The starting design was a 90-residue minibinder against a PII-like signaling protein from Marinifilaceae. All structures and binding effects described here are model predictions, not experimental findings.

Target sequence: MKVVIIFCVKAFYKELKQVYNKAGIDAYSEFDVRGYTNKRSGKCEAPNWFASSKDHYDSIATFSFLNQEKGDVLMKQIEEFNKGIDCCSPIHAYMLDVEKFI

Starting binder sequence: SPKAKRIAELAEELEEIDNDNASAKVEYVEDPNGGFTGEIDFSFIFPDGDDPLYEFFLNNTPADKLMQFLTALTPLMKEMAKASYAARRN

Modelled complex:
Amino acid sequence: MKVVIIFCVKAFYKELKQVYNKAGIDAYSEFDVRGYTNKRSGKCEAPNWFASSKDHYDSIATFSFLNQEKGDVLMKQIEEFNKGIDCCSPIHAYMLDVEKFI
Amino acid sequence: SPKAKRIAELAEELEEIDNDNASAKVEYVEDPNGGFTGEIDFSFIFPDGDDPLYEFFLNNTPADKLMQFLTALTPLMKEMAKASYAARRN
């Protein structure tokens, strides 16, 4: 059993949902998170991700429990999505082993 | 409650993660109606050097939802702390 954990700016949420759908994954948990970084200060991401306050942007964390095959498909599709973006924050995805699950 | 006890255990385990590569801080109270209110702050360093800070706000969040979040986040944070730590030792 694998868990795939994804962090995504809300600007890419529609595309993330399409990736889940394309991978045949219709069950995942979503959590609203607030994220920020100063690594890319001066980039063009501010107007489209502007949350009207402070130095932050709205993001979503998703968790999905998958078998290895679906996990690999999802991770590969996220990787391919990230190759197509120019100046936006990439979608970050992590796949971990679930040692115990009840 | 059993769920509140499990949440406290997961939160304590998450806060033990505190090094240059990954850290977390968990603050919450149980609301009178059984939800949880507070904040989980966490950060970790990606291999490409990106080091985002994330804030997850709890606003009367159901125990099951908070437990799901902590159950997924804590092992991720352990791996991020371990992986980056191993790379730095080389």

The binder's strand 4 lay alongside a target strand, with L53 and E55 making backbone hydrogen bonds to target Y36 and R34. Helix 2 covered a largely hydrophobic sheet surface that included target I5, F31, F63 and L96. Strand 3 brought phenylalanines against target F7, H92 and Y94. Each variant was made from, and compared with, the current lead, meaning the best design up to that point.

## Variant 1: F44→Y

Binder F44, on strand 3, rested against target F7. With tyrosine swapped in, predicted binding ended up about the same, and the edit was not kept. Y44 only grazed target Y94, while binder F56 took up contact with target F7, which may have compensated.

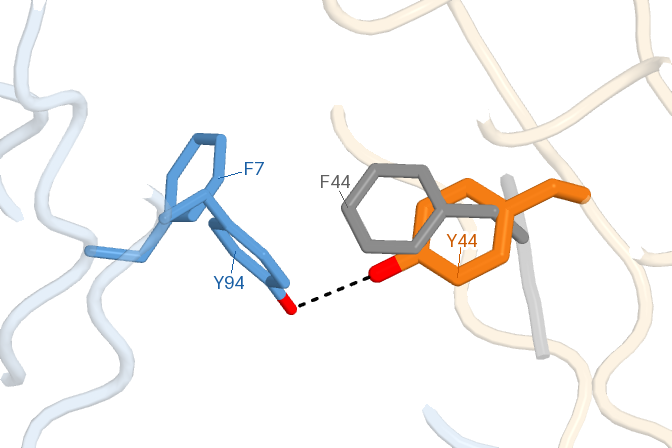
F44→Y, with the old side chain in gray, the new one in orange, and target F7 and Y94 in blue. Throughout, dashed lines are the polar contacts of just the one model drawn; a bond that most other predictions lack is treated as absent in the text.

## Variant 2: F44→I and L76→H

Binder F44 touched target F7, and L76 on helix 2 sat among target I5, F7, Y94 and L96. Taken together, the edits appeared to disfavor binding in the model and were dropped. I44 made no lasting contact, and H76 kept its neighbors except target F7. A polar histidine may suit this hydrophobic patch poorly, but the lost ring at position 44 could also be responsible.

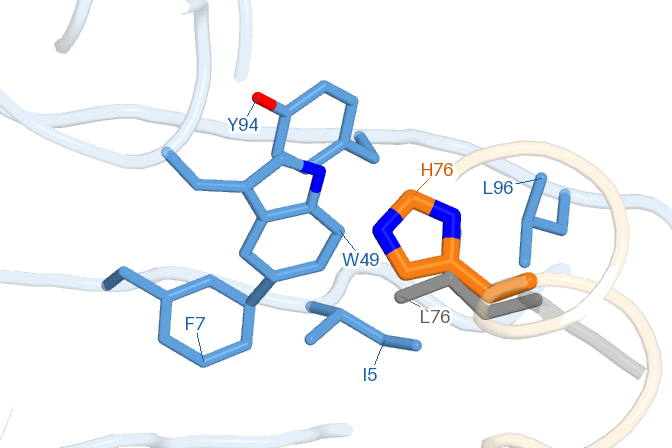
L76→H with target I5, F7, W49, Y94 and L96.

## Variant 3: F56→I

Binder F56, on strand 4, lay against target F31 and V33. Tighter binding was computed for isoleucine, and this variant became the current lead. I56 kept both contacts, while binder D51 gained a backbone hydrogen bond to target N38 and binder E55 a salt bridge to target R34. Beta-branched side chains favor extended backbones, so isoleucine may have improved the strand pairing.

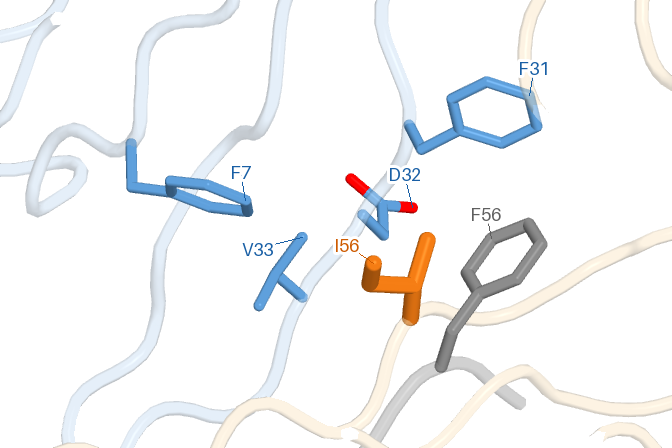
F56→I with target F7, F31, D32 and V33.

## Variant 4: I56→M and L73→E

Binder I56 contacted target F31 and V33, while L73 on helix 2 only brushed target I5. The variant's predicted affinity came out far behind the current lead's, and it was discarded. It could not be placed reliably on the target, so its contacts are unknown. A flexible methionine may have loosened the strand, or glutamate may have put a charge in hydrophobic surroundings.

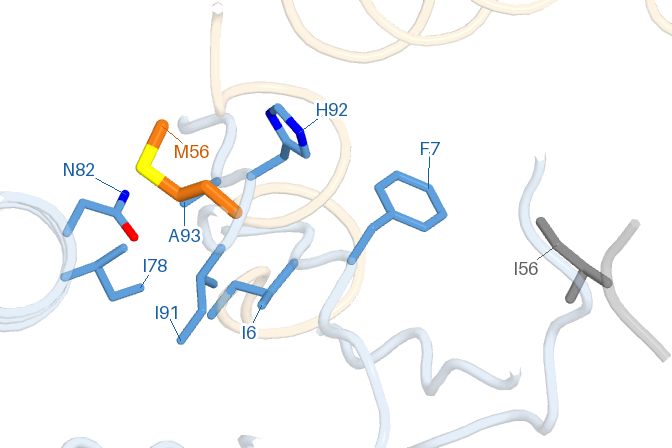
I56→M, with the variant laid onto the earlier design's pose and target residues including F7, I91 and H92 drawn.

## Variant 5: F46→D and T71→I

Binder F46 on strand 3 scarcely reached target R40, and T71 on helix 2 scarcely reached target K100. The variant was predicted to associate more readily and became the current lead. I71 settled against target F101, while D46 lightly touched target H92 and Y94. Added hydrophobic contact may have helped, as may replacing an underused ring with a polar group, but neither edit was tested alone.

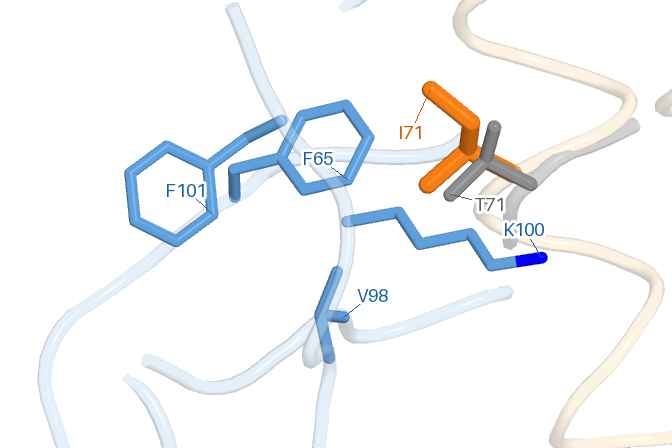
T71→I with target F65, V98, K100 and F101.

## Variant 6: R6→Q

Binder R6, on helix 1, had no persistent contact with the target. The binder carrying glutamine matched the current lead in modelled binding, so arginine stayed. Q6 made no steady contact either, which probably explains the tolerance, although helix 2 picked up contacts with target F65 and I102.

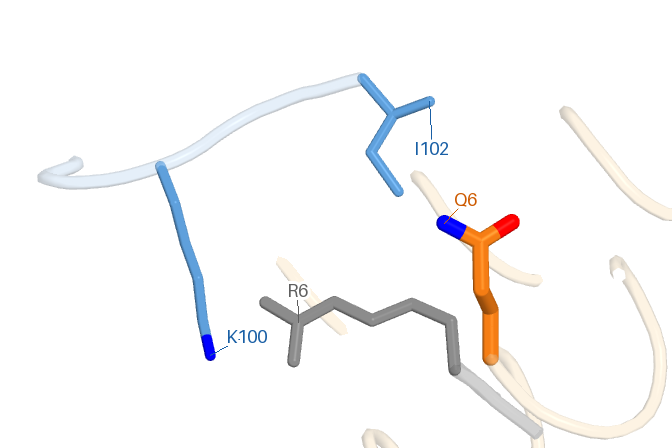
R6→Q with target K100 and I102.

## Variant 7: P52→D and I71→D

Binder P52 on strand 4 skimmed target Y36 and T37, and binder I71 leaned on target F101. With both aspartates swapped in, predicted binding ended up weaker, and neither was kept. D52 hydrogen-bonded to target T37, whereas D71 lost steady contact with the target. A carboxylate may be a poor partner for the aromatic surface near position 71, though losing the proline could also have mattered.

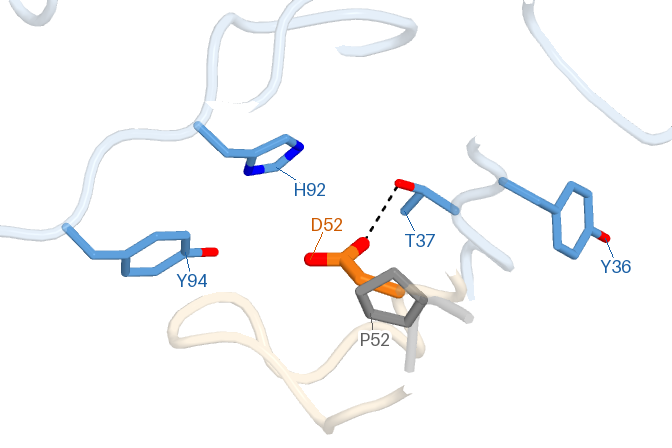
P52→D with target Y36, T37, H92 and Y94.

## Variant 8: F42→L

Binder F42, on strand 3, pressed against target F7. On its own, leucine appeared to favor binding in the model, and the variant became the current lead. L42 hardly touched target F7, but binder D51 gained a backbone hydrogen bond to target N38 and a salt bridge to target R40, and binder K65 met target S29. The smaller side chain may have let the rest of the interface seat better.

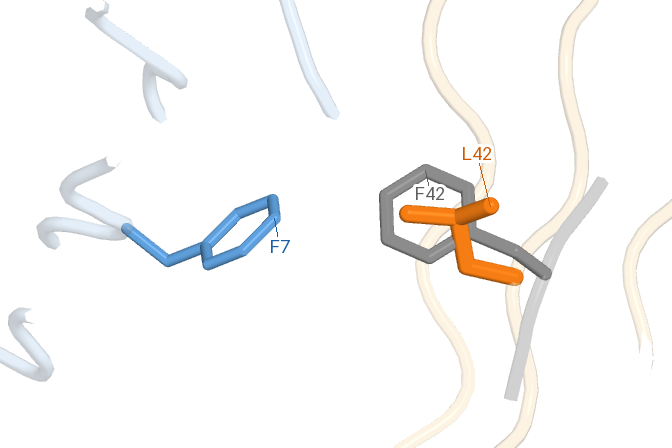
F42→L with target F7.

## Variant 9: F44→Y and L53→I

Binder F44 now rested on target Y94, while L53 on strand 4 met target Y36 through both packing and a backbone hydrogen bond. Computed binding was essentially unaltered, and the current lead stood. Y44 added a hydrogen bond to target Y94, and I53 preserved leucine's contacts. The new bond may only have repaid the cost of taking the hydroxyl away from water.

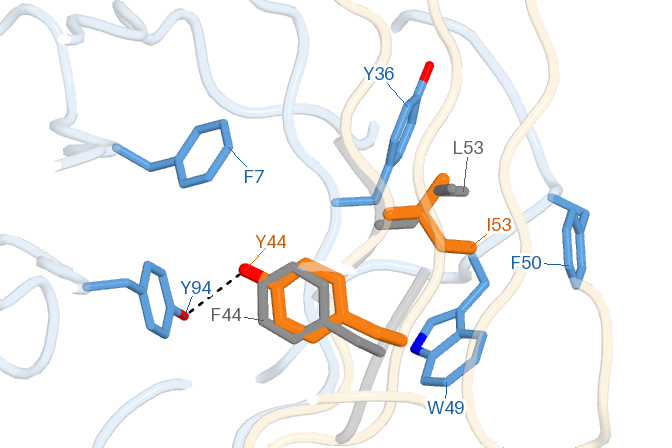
F44→Y and L53→I with target F7, Y36, W49, F50 and Y94.

## Variant 10: K65→Y

Binder K65, on helix 2, lay across target S29 and F31 and hydrogen-bonded to the backbone of target E30. Set against the current lead, predicted affinity came out far behind, and lysine stayed. Y65 made only glancing contact with target S29, F31 and F63, and binder D50 and D51 lost their bonds to target K39 and N38. The bulky, rigid ring may have fitted badly enough to disturb strand 4.

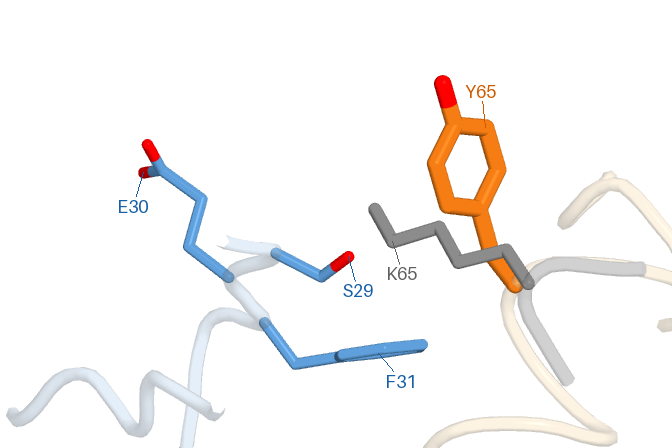
K65→Y with target S29, E30 and F31.

## Variant 11: F69→L

Binder F69, on helix 2, nestled against target F31 and F63. The leucine variant was predicted to associate about as readily as the current lead and was not adopted. L69 kept both partners, suggesting that hydrophobic bulk mattered more here than aromaticity.

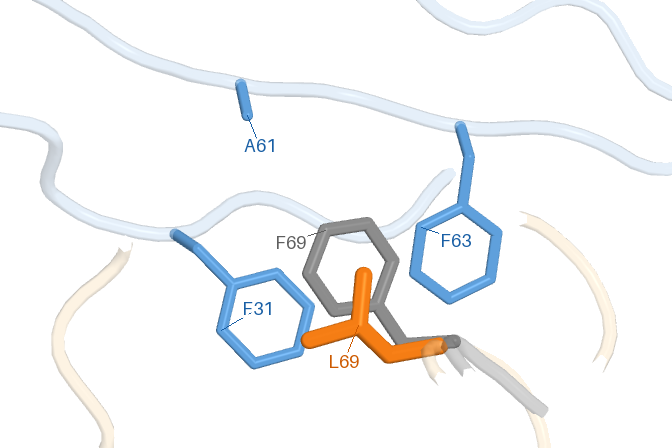
F69→L with target F31, A61 and F63.

## Variant 12: E55→I and R89→M

Binder E55 on strand 4 held target R34 by a backbone hydrogen bond and a salt bridge, and touched target Y36; R89 on helix 3 had no steady partner. The binder carrying both edits equalled the current lead in modelled binding, and neither was retained. I55 kept the backbone bond and the packing, and M89 stayed off the interface. The salt bridge therefore seemed dispensable, unless isoleucine's strand preference offset its loss.

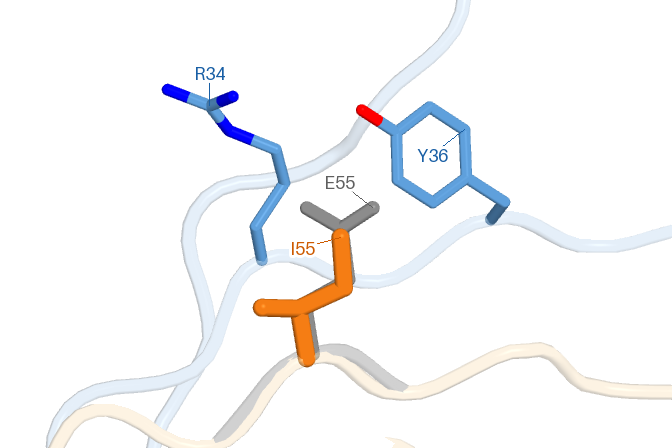
E55→I with target R34 and Y36.

## Variant 13: A72→I

Binder A72, on helix 2, was tucked against target V3, I5 and F65. Swapping in isoleucine gave a weaker predicted binder, so alanine stayed. I72 additionally reached target F63, but binder D50 and D51 lost their bonds to target K39 and N38. The larger side chain probably acted as a wedge, gaining local contact at the expense of the overall fit.

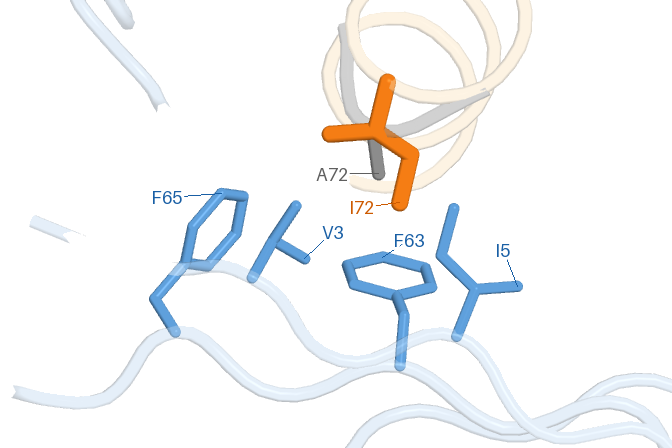
A72→I with target V3, I5, F63 and F65.

## Variant 14: L53→R

Binder L53 lay against target Y36 and paired with its backbone. Taken alone, arginine appeared binding-neutral in the model and was not carried forward. R53 kept both interactions, although binder D51 lost its bond to target N38. Arginine's long aliphatic stem can plausibly stand in for leucine against a tyrosine ring.

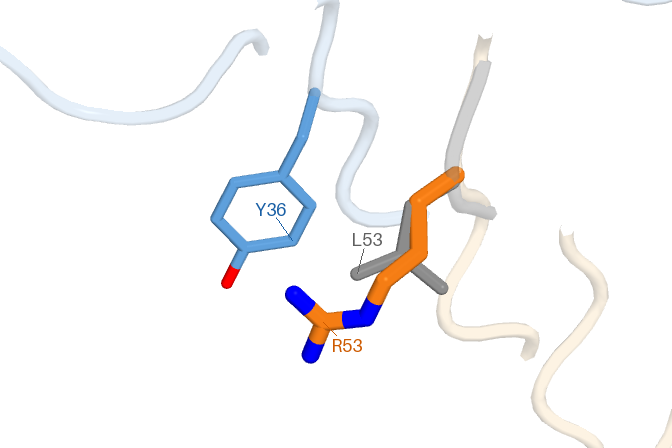
L53→R with target Y36.

## Variant 15: K65→M

Binder K65 touched target S29 and F31 and bonded to the backbone of target E30. Computed binding with methionine was about unchanged, and the current lead stood. M65 preserved the packing without the hydrogen bond, which suggests that neither that bond nor the positive charge was essential.

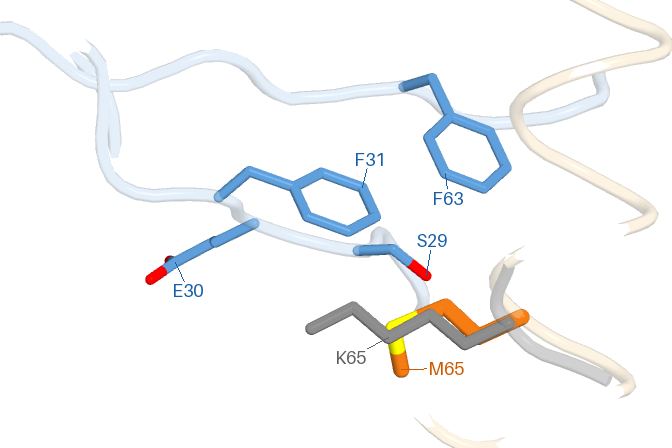
K65→M with target S29, E30, F31 and F63.

## Variant 16: K65→I

This edit put a branched side chain in place of the same lysine beside target S29, E30 and F31. Predicted affinity came out even with the current lead, which was retained. I65 only brushed target S29, F31 and F63, much as tyrosine had. Tyrosine's large penalty thus more likely came from its size and shape than from lost local contacts.

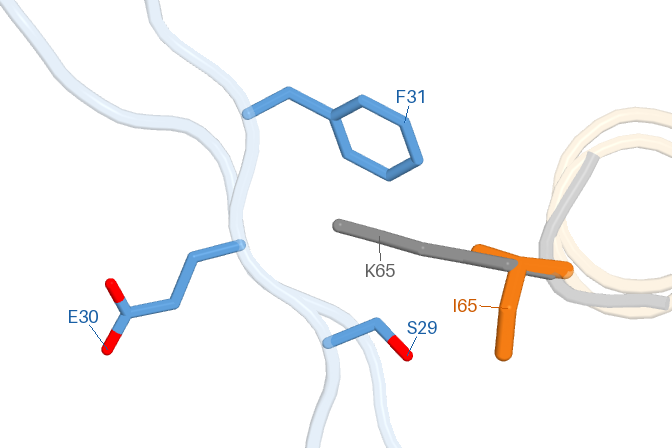
K65→I with target S29, E30 and F31.

## Variant 17: P52→Y and P62→S

Binder P52 lightly touched target Y36 and T37, while P62, in a binder loop, had no stable target contact. The variant was expected to associate about as readily as the current lead and was set aside. Y52 lay against target T37 and H92, and S62 remained unengaged. The extra packing brought no evident gain, and the contacts do not explain why.

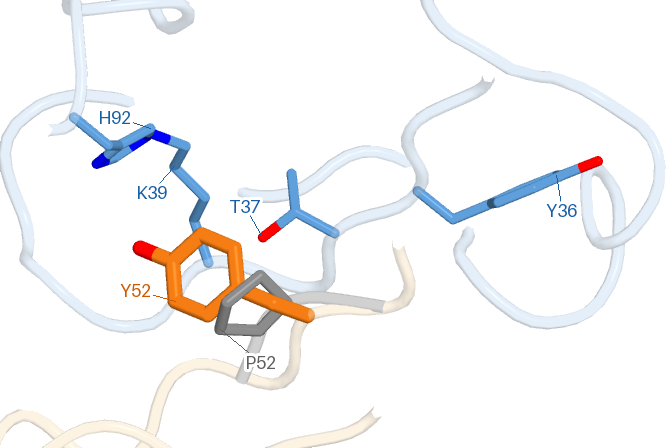
P52→Y with target Y36, T37, K39 and H92.

## Variant 18: L53→V

This edit shortened binder L53, the strand partner of target Y36. The binder carrying valine matched the current lead in predicted binding, and leucine stayed. V53 kept the packing and the backbone hydrogen bond, as isoleucine and arginine had, so this position probably depended more on its backbone than on a particular side chain.

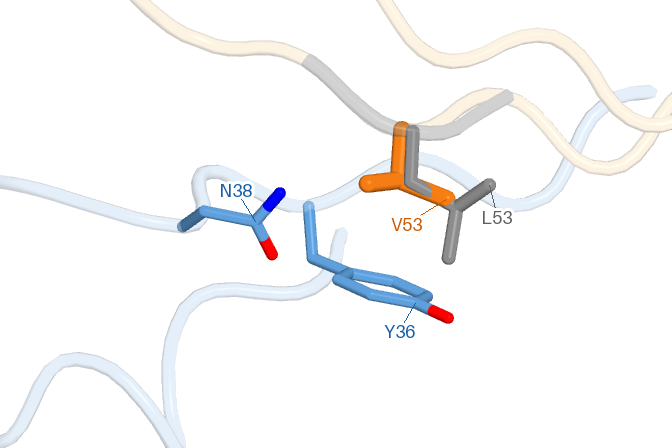
L53→V with target Y36 and N38.

## The best design and what the target wants

The best design overall was variant 8, which carried F42→L, F46→D, F56→I and T71→I. Its predicted binding was far better than the starting design's, and its interface was modelled with confidence.

Final binder sequence: SPKAKRIAELAEELEEIDNDNASAKVEYVEDPNGGFTGEIDLSFIDPDGDDPLYEIFLNNTPADKLMQFLIALTPLMKEMAKASYAARRN

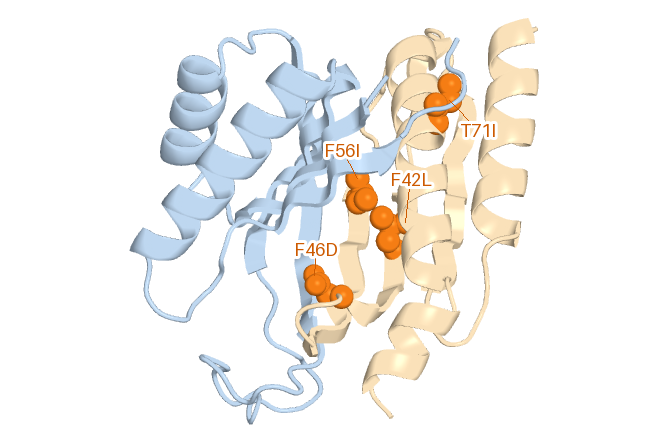
The whole final complex, with the target in pale blue, the binder in pale orange, and side chains that differ from the start as orange spheres.

The predictions favor a binder that pairs a strand with the target's sheet. Binder D51, L53, E55 and F57 made backbone hydrogen bonds to target N38, Y36, R34 and D32, respectively, and binder Y54 covered target F7 and V33. Position 56 did better with isoleucine than phenylalanine against target F31 and V33, while positions 53 and 55 accepted both charged and aliphatic side chains. Acidic binder D50 and D51 complemented target K39 and R40. Losing the bond to either target K39 or N38 was tolerated, but both variants that lost the two together fared worse.

The predictions also favor a close-fitting, hydrophobic face on helix 2: a small residue at 72, phenylalanine or leucine at 69, and lysine, methionine or isoleucine at 65. Binder L76 and M80 extended that face over target I5, Y94 and L96. On strand 3, leucine was preferred to phenylalanine at 42, and either phenylalanine or tyrosine served at 44. Binder D46 and I71 are supported only as a pair.

The clearest things to avoid are tyrosine at binder position 65 and a side chain as large as isoleucine at 72. Histidine at 76, glutamate at 73 and aspartate at 71 each appeared in a weaker predicted binder, always alongside another edit, so the predictions favor keeping those positions nonpolar, though with less certainty.